Client: The target is a hemerythrin-like domain-containing protein from Geomonas.

Target sequence: MSVIEWNDSYAVGLPEIDEHHRHLLSLFDKTYQLFLEKKHRSELEEVIDELINYATYHFAVEERLMAEYRYPQRSAHQQLHASFIDRITTQQLDFYSGRTTLALELVVMLRDWILNHILEADRAFAVQIHACEPAPAEETESNQAVGVVITL

Starting minibinder: DRAARRLLRYVRERLERIARGDFSLDELEEILEALREARGNPVVRPFYRMLRYYIYVVEVNADDDDGEEVYKKLLRRMIRQLERFLAA

Structure prediction before any mutation:
């Protein structure tokens, strides 16, 4: 059972960014499934690394867009991204050094951060972009986050 | 691992000098390459990823009034993480 599935209400209205958010949620769900299945530690580490690597790629794309649109809150938004990287680095190093034997804190932190970030900070950016551009072509809201509702 | 800790100590020292001195993207990229070559080590890999992201941020902020402040704040975050790890 998926713990997070894409929901059309998560869309911020920027197709490239929505695609990245959809992929992030799918990588998180894969991480969670491996955690539940009690897979070998190395498999969990690999998927967590993939998730975080994709998150940093997504941050870079997002910040380039913010620069292109001269988004006034770009610096504050970059600090949110940097704070996440800082927190996840702490958790990864604690996990690798054996200071914690479970990746649960990582998984919970990733879920909470991803959803809050999408629903608040990235949405605020998208609202600003839509104010600066003519309305985009109609969004296809049937992007089928074929979805089982996850707790929010 | 002694070799990973030696590398990370070197990286911290380089970053501290950069944070106090003039910005140098070339020096940051030299440090990134050293981390990249050692990224198979699980304690090096998070620092490689962190610096790679920070270099993207530096590039994005190159023309901004706040660019230097953003860059130095990011370097201090990484330096603190290195200090925390090396002290443990």
């Amino acid at each position: 059972m998926s713990v997070i599935e894409w929901n059309d209400s998560y869309a911020v209205g920027l197709p490239e960014i929505d695609e990245h958010h959809r992929h992030l949620l799918s990588l998180f769900d894969k991480t969670y499934q491996l955690f539940l299945e009690k897979k070998h530690r190395s498999e969990l580490e690999e998927v967590i690394d993939e998730l975080i690597n994709y998150a940093t790629y997504h941050f870079a794309v997002e910040e380039r867009l913010m620069a292109e649109y001269r988004y006034p809150q770009r610096s504050a938004h970059q600090q949110l991204h940097a704070s996440f990287i800082d927190r996840i680095t702490t958790q990864q190093l604690d996990f690798y050094s054996g200071r914690t034997t479970l990746a649960l804190e990582l998984v919970v932190m990733l879920r909470d951060w991803i959803l809050n970030h999408i629903l608040e900070a990235d949405r605020a950016f998208a609202v600003q972009i839509h104010a600066c551009e003519p309305a985009p072509a109609e969004e296809t809201e049937s992007n089928q986050a074929v979805g089982v509702v996850i707790t929010l | 691992d002694r070799a990973a800790r030696r590398l990370l100590r070197y990286v911290r020292e380089r970053l501290e000098r950069i944070a106090r001195g003039d910005f140098s993207l070339d020096e940051l990229e030299e440090i990134l390459e050293a981390l990249r070559e050692a990224r198979g080590n699980p304690v090096v890999r998070p620092f490689y990823r962190m610096l790679r992201y920070y270099i993207y941020v530096v590039e994005v902020n190159a023309d901004d009034d706040d660019g230097e402040e953003v860059y130095k704040k990011l370097l201090r975050r990484m330096i603190r993480q290195l200090e925390r790890f090396l002290a443990a």

Consultant: Every structure and outcome here comes from computational prediction, with nothing measured in an experiment.

Client: The first mutant changes the binder's lysine 73, which rests against target Gln79, to arginine. What happens?

Consultant: Predicted binding is essentially unchanged, so the starting design remains the running best. Arg73 only grazes target Gln79, and binder Arg77 loses its hydrogen bond to that residue. The bulkier positive group seems to add nothing.

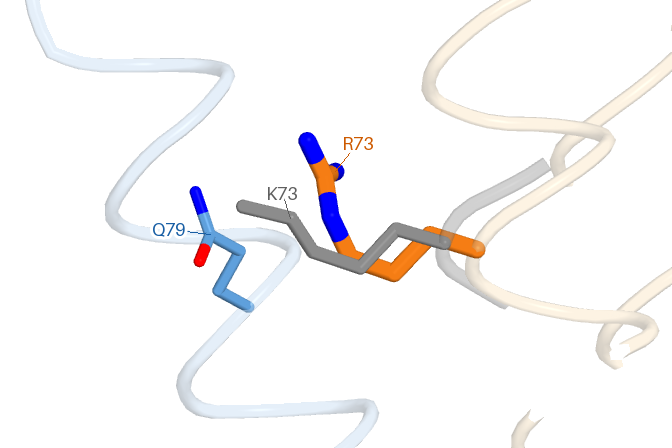
Lysine 73 to arginine beside target Gln79, with the old side chain gray, the new one orange and target residues blue. In every panel, a dashed line is a polar contact in that particular model; the text goes by what most predictions agree on, which may be fewer bonds.

Client: What about tyrosine 53 to asparagine, valine 60 to isoleucine and arginine 84 to histidine? Tyr53 lies against target Phe59, Glu63 and Ile85, hydrogen bonding to Glu63. Val60 skims the surface, and Arg84 forms a salt bridge with target Asp94.

Consultant: This is a far poorer predicted binder. It has no reliable placement, so its contacts are unknown. Losing both the ring and the salt bridge may be responsible.

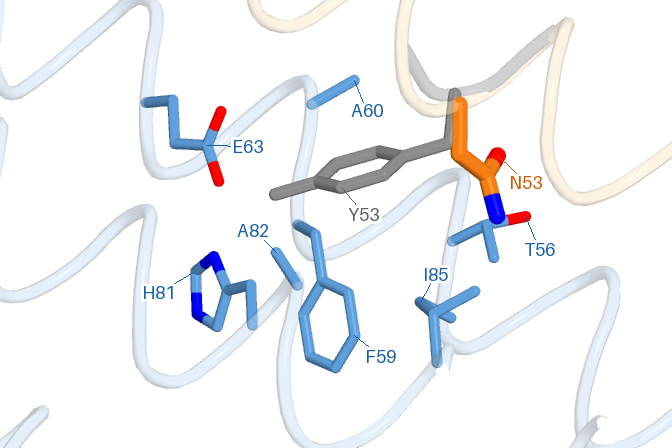
Tyrosine 53 to asparagine, overlaid on the earlier pose, near target Phe59, Glu63 and Ile85.

Client: And arginine 49 to glutamate, methionine 50 to lysine and arginine 52 to glutamine? Arg49 pairs with target Asp49, hydrogen bonds to Gln92 and touches Ile52 and Thr56. Met50 covers target Ile85 and Thr89, while Arg52 hydrogen bonds to target Asn53.

Consultant: The modelled interface deteriorates sharply, leaving no trustworthy arrangement. Plausibly, the glutamate repels target Asp49 and the lysine brings charge onto a largely nonpolar patch.

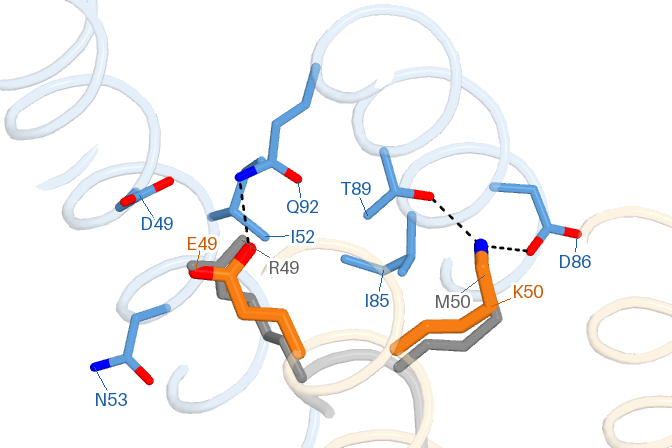
Arginine 49 to glutamate and methionine 50 to lysine, near target Asp49, Ile85 and Thr89.

Client: Suppose we change arginine 49 to tyrosine and arginine 52 to threonine instead, adding proline 46 to tyrosine. Pro46 sits against target Gln92.

Consultant: That is predicted to diminish binding greatly, and the binder's position is again uncertain. Losing the salt bridge to target Asp49 could matter, as could crowding by the new rings.

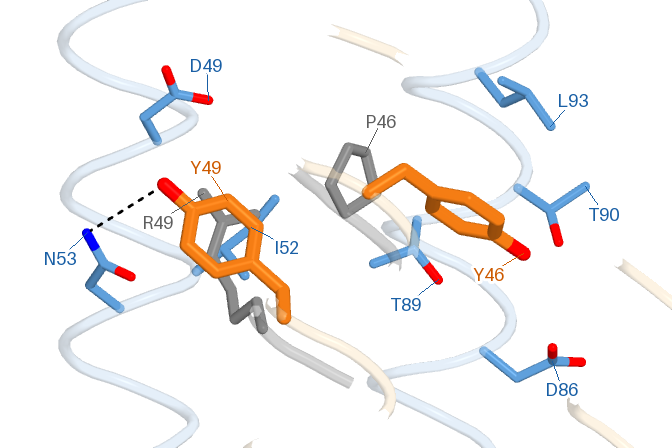
Arginine 49 to tyrosine and proline 46 to tyrosine, near target Asp49, Ile52 and Leu93.

Client: How about tyrosine 53 to phenylalanine with valine 57 to threonine? Tyr53 has that hydrogen bond to target Glu63, and Val57 brushes target Glu63 and Gln78.

Consultant: The modelled interface improves, and both mutations enter the running best. Phe53 keeps the ring's contacts and adds target His81, while Thr57 takes over the hydrogen bond to Glu63. Binder Tyr54 also gains contact with target Ala82 and Asp86. Dividing the nonpolar and polar jobs may suit this patch, though neither mutation can be credited alone.

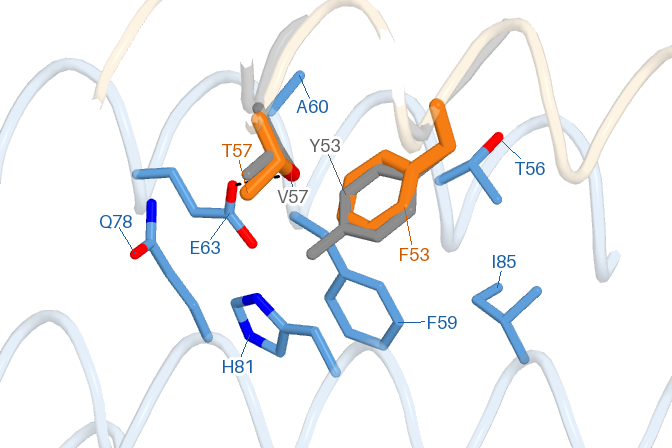
Tyrosine 53 to phenylalanine and valine 57 to threonine, near target Phe59, Glu63 and His81.

Client: From there, what about phenylalanine 47 to tyrosine and valine 60 to glutamate? Phe47 leans on target Leu93, and Val60 lightly meets target Glu63, Ala67, Arg74 and Gln78.

Consultant: The modelled interaction gets much weaker, with no dependable docking. A hydroxyl beside target Leu93 or an acid beside target Glu63 could each be unfavorable.

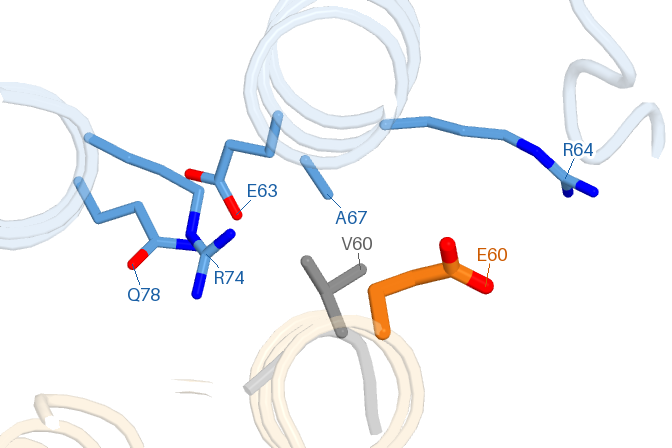
Valine 60 to glutamate, overlaid on the earlier pose, near target Glu63, Arg64 and Arg74.

Client: And proline 42 to valine with phenylalanine 53 to glutamine? Pro42 touches target Tyr96, and Phe53 occupies the patch around target Phe59.

Consultant: Predicted binding holds about level, and the running best stays. Val42 still meets target Tyr96. Gln53 hydrogen bonds to target Glu63 and touches Ile85, perhaps compensating for the lost ring.

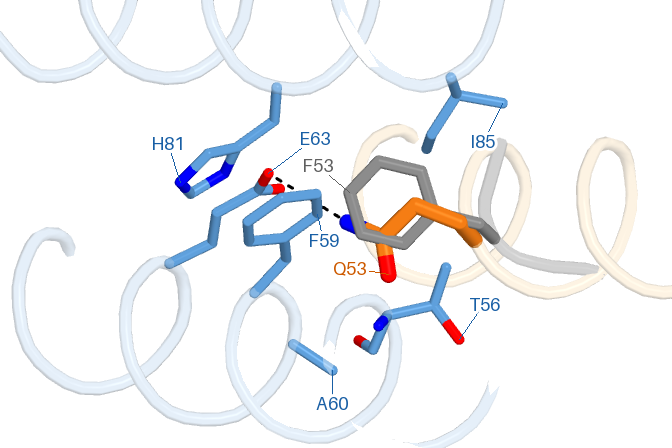
Phenylalanine 53 to glutamine, near target Phe59, Glu63 and Ile85.

Client: Next are phenylalanine 47 to leucine, tyrosine 54 to valine and asparagine 61 to isoleucine. Phe47 contacts target Leu93, while Tyr54 and Asn61 hydrogen bond to target Asp86 and Gln78, respectively.

Consultant: This mutant is a poorer predicted binder. Leu47 still reaches target Leu93, but Val54 and Ile61 make no lasting contact, making those two the likelier cause.

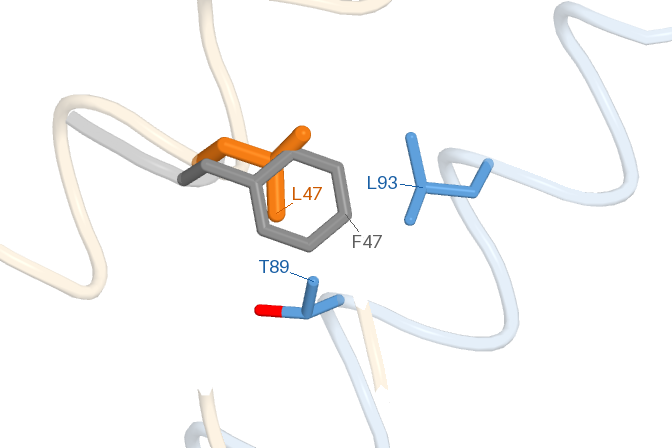
Phenylalanine 47 to leucine, near target Thr89 and Leu93.

Client: What of tyrosine 56 to phenylalanine and arginine 77 to methionine? Tyr56 touches target Ala60. Arg77 lies over target Ala82, pairs with Asp86 and hydrogen bonds to Gln79 and Ser83.

Consultant: The modelled interaction is about as strong as before, so neither is kept. Phe56 touches target Ala60 and Arg64. Met77 loses the polar bonds but still lies along target Ala82 and Asp86, suggesting that its fit can matter as much as charge.

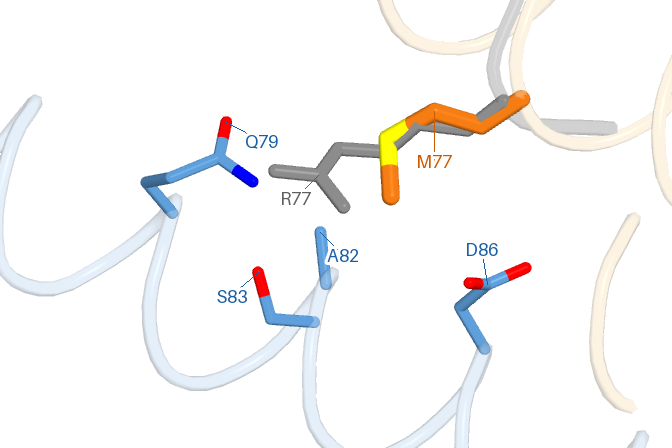
Arginine 77 to methionine, near target Gln79, Ala82, Ser83 and Asp86.

Client: And asparagine 61 to serine with glutamine 81 to tyrosine? Asn61 hydrogen bonds to target Gln78, and Gln81 to target Thr90 and the backbone of Asp86.

Consultant: The pair is predicted to diminish binding severely, and no credible complex emerges. Serine may be too short to reach its partner, and tyrosine too bulky to reproduce the amide's bonds.

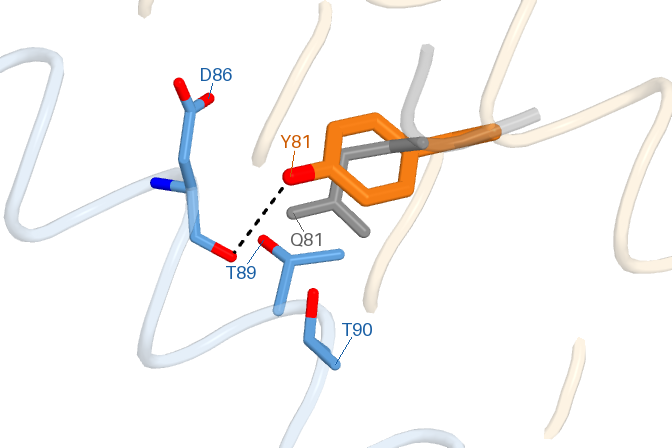
Glutamine 81 to tyrosine, near target Asp86, Thr89 and Thr90.

Client: What does valine 70 to aspartate do alone? Val70 only just reaches target Ser75.

Consultant: Predicted binding hardly moves, and the running best stands. Asp70 gains a hydrogen bond to target Ser75, which may be worth little at the rim, where water competes.

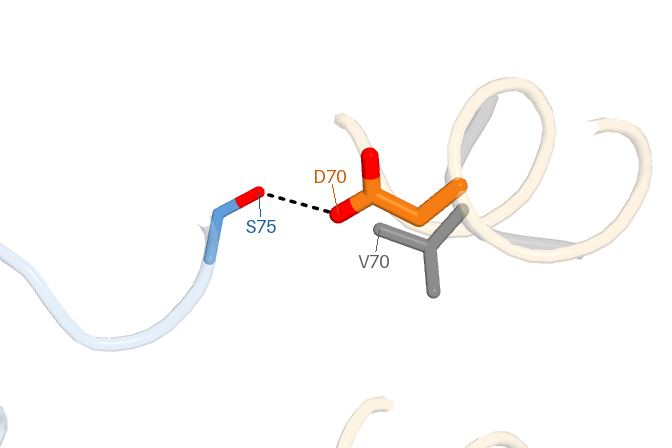
Valine 70 to aspartate beside target Ser75.

Client: How about arginine 77 to phenylalanine and alanine 88 to glutamine? Arg77 has its network around target Asp86, and Ala88 grazes target Arg99.

Consultant: The modelled interface deteriorates badly. Phe77 scarcely reaches target Asp86, Gln88 has no stable partner, and binder Tyr54 and Phe85 lose contacts too. A rigid ring probably cannot follow the surface as arginine or methionine does.

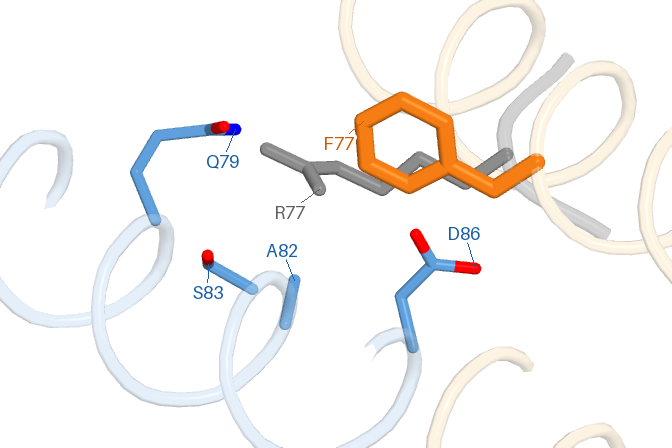
Arginine 77 to phenylalanine, near target Ala82, Ser83 and Asp86.

Client: And arginine 45 to asparagine with arginine 52 to glutamate? Arg45 forms a salt bridge with target Asp49, and Arg52 now touches target Leu152.

Consultant: That gives a much poorer predicted binder. Asn45 keeps only a faint contact with target Asp49, and Glu52 holds on to nothing. Removing positive charge near that target acid is a likely cost.

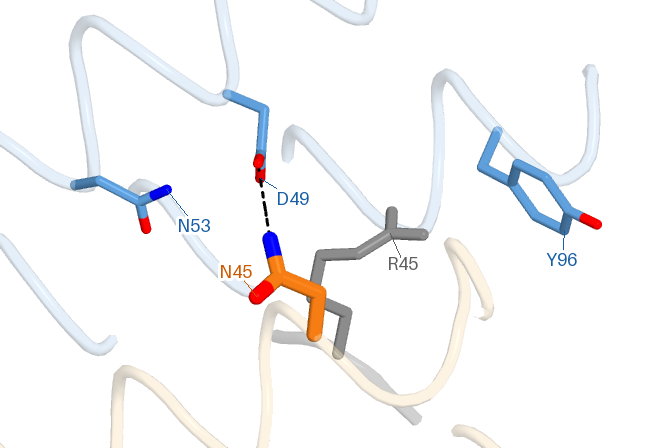
Arginine 45 to asparagine, near target Asp49, Asn53 and Tyr96.

Client: What about proline 46 to valine? Pro46 currently rests on target Gln92 and Leu93.

Consultant: It is predicted to boost binding and joins the running best. Val46 keeps those contacts and adds target Thr89 and Tyr96. This lone mutation earns the credit, probably because its branched nonpolar side chain fills the patch better. Replacing proline may also steady the helix.

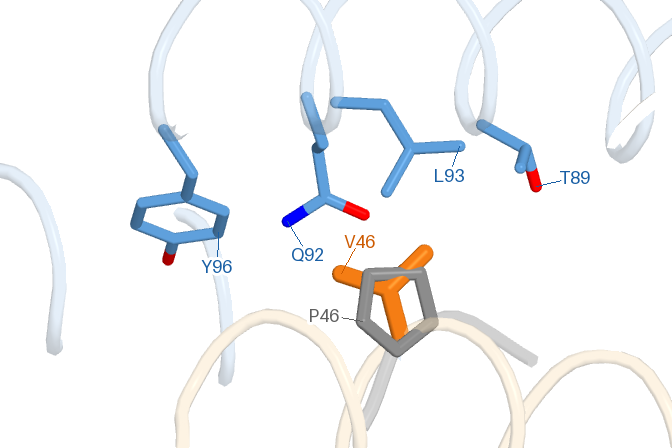
Proline 46 to valine, near target Thr89, Gln92, Leu93 and Tyr96.

Client: Then leucine 74 to valine, arginine 77 to lysine and phenylalanine 85 to leucine? Leu74 brushes target Ala82, Arg77 engages target Ala82, Ser83 and Asp86, and Phe85 meets target Leu93.

Consultant: The modelled interaction gets far weaker. Val74 and Leu85 lack steady contacts, and Lys77 touches target Asp86 without a salt bridge. Each swap is conservative, but the losses in reach may add up.

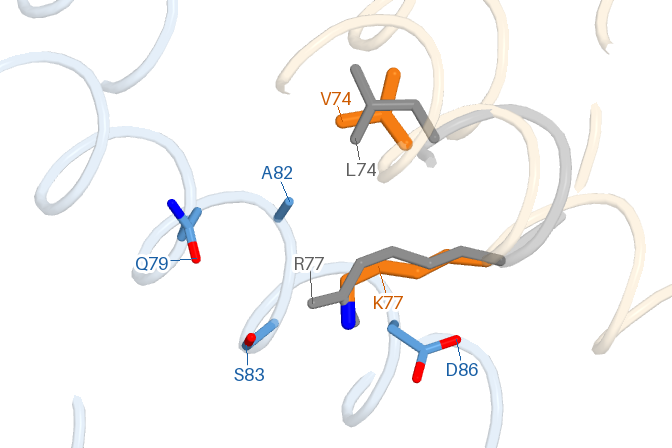
Arginine 77 to lysine and leucine 74 to valine, near target Ala82, Ser83 and Asp86.

Client: What about phenylalanine 47 to leucine, tyrosine 56 to glutamine and valine 70 to aspartate? Phe47 touches target Leu93, Tyr56 touches target Ala60, and Val70 now has no regular partner.

Consultant: This is a better predicted binder, and all three pass into the running best. Leu47 keeps target Leu93, while Gln56 and Asp70 only skim the surface. Binder Val43, Met50 and Tyr54 gain contacts with target Leu93, Asp86 and the Ala82 backbone, respectively, though binder Phe85 leaves Leu93. The helix may settle differently, but the contacts don't clearly explain the gain.

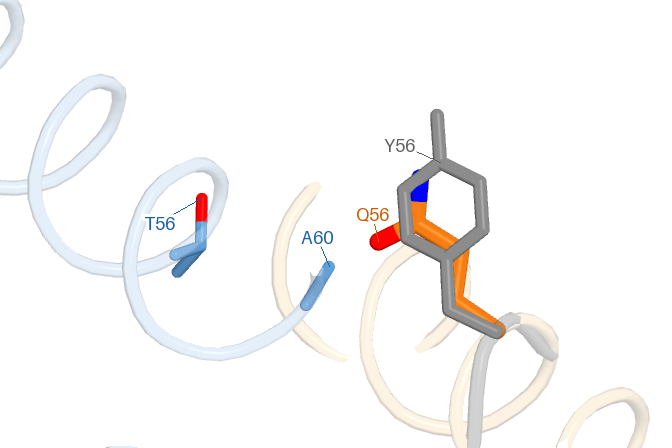
Tyrosine 56 to glutamine, near target Thr56 and Ala60.

Client: And proline 42 to lysine, arginine 49 to glutamine and glutamine 81 to histidine? Pro42 meets target Tyr96, Arg49 bonds to target Asp49 and Gln92, and Gln81 to target Asp86 and Thr90.

Consultant: The modelled interface deteriorates greatly. Lys42 gains a salt bridge to target Glu45, and His81 still hydrogen bonds to target Asp86, but no longer to its backbone or Thr90. Gln49 makes only glancing contacts. Losing Arg49 is a plausible cause, since every mutant replacing it fares badly, although always alongside other mutations.

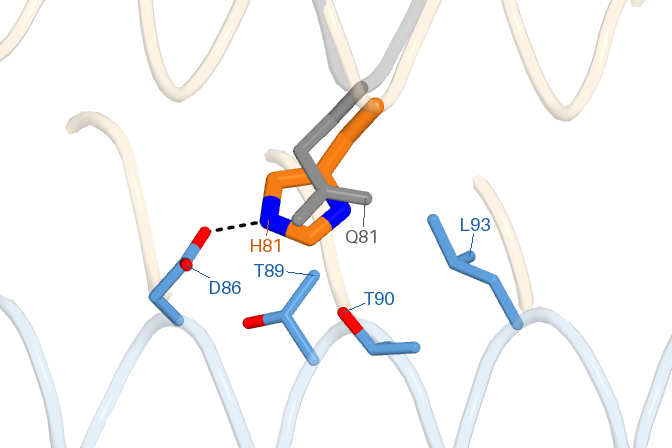
Glutamine 81 to histidine, near target Asp86, Thr89, Thr90 and Leu93.

Client: How about aspartate 70 to glutamate and arginine 80 to leucine? Asp70 grazes target Ser75, and Arg80 forms a salt bridge with target Asp86.

Consultant: Predicted binding stays much the same, so neither is adopted. Glu70 hydrogen bonds to target Gln79, while Leu80 falls out of contact. The bridge may be dispensable because binder Arg77 also pairs with Asp86.

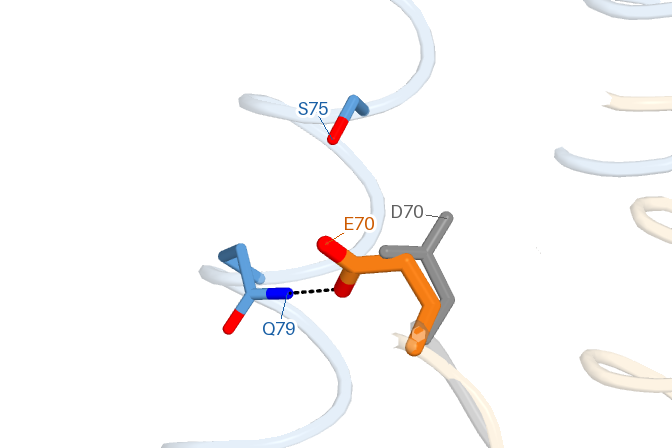
Aspartate 70 to glutamate, near target Ser75 and Gln79.

Client: Which design is best overall?

Consultant: The one combining proline 46 to valine, phenylalanine 47 to leucine, tyrosine 53 to phenylalanine, tyrosine 56 to glutamine, valine 57 to threonine and valine 70 to aspartate. It is a far better predicted binder than the start, with a confidently modelled interface.

Its sequence: DRAARRLLRYVRERLERIARGDFSLDELEEILEALREARGNPVVRVLYRMLRFYIQTVEVNADDDDGEEDYKKLLRRMIRQLERFLAA

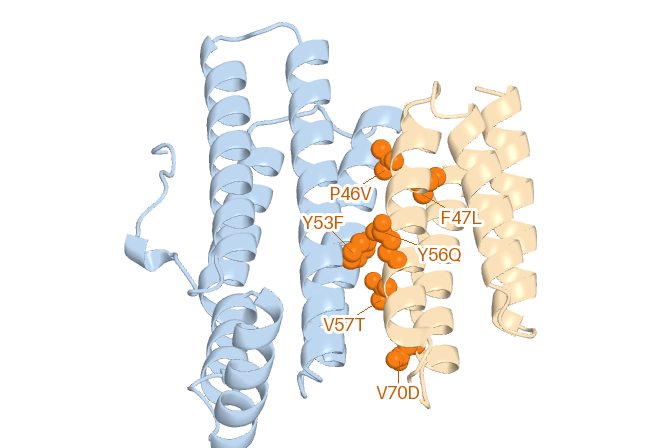
The final complex, with the target pale blue, the binder pale orange and side chains that differ from the start as orange spheres.

Client: So what does this target want from a binder?

Consultant: The predictions favor a nonpolar center with polar anchors, carried by the binder's third and fourth helices. Valine at 46, against target Thr89, Gln92, Leu93 and Tyr96, has the cleanest support. Binder Leu47, Met50 and Phe53 extend that cover across target Leu93, Ile85 and Phe59, while binder Thr57 offers a hydroxyl to target Glu63.

Around them, the predictions favor arginines at 45 and 49 facing target Asp49, an amide at 61 for target Arg74 and Gln78, and another at 81 for target Asp86 and Thr90. Binder Tyr54 stays against target Ala82, and binder Arg84 pairs with target Asp94. Position 77 accepts arginine or methionine, while 70, 73 and 80 appear tolerant.

They disfavor acids near target Asp49 or Glu63, charge against target Ile85, rings at binder positions 77 and 81, and shortening several contacting side chains together. Those cautions come from combined mutations, so each is an inference.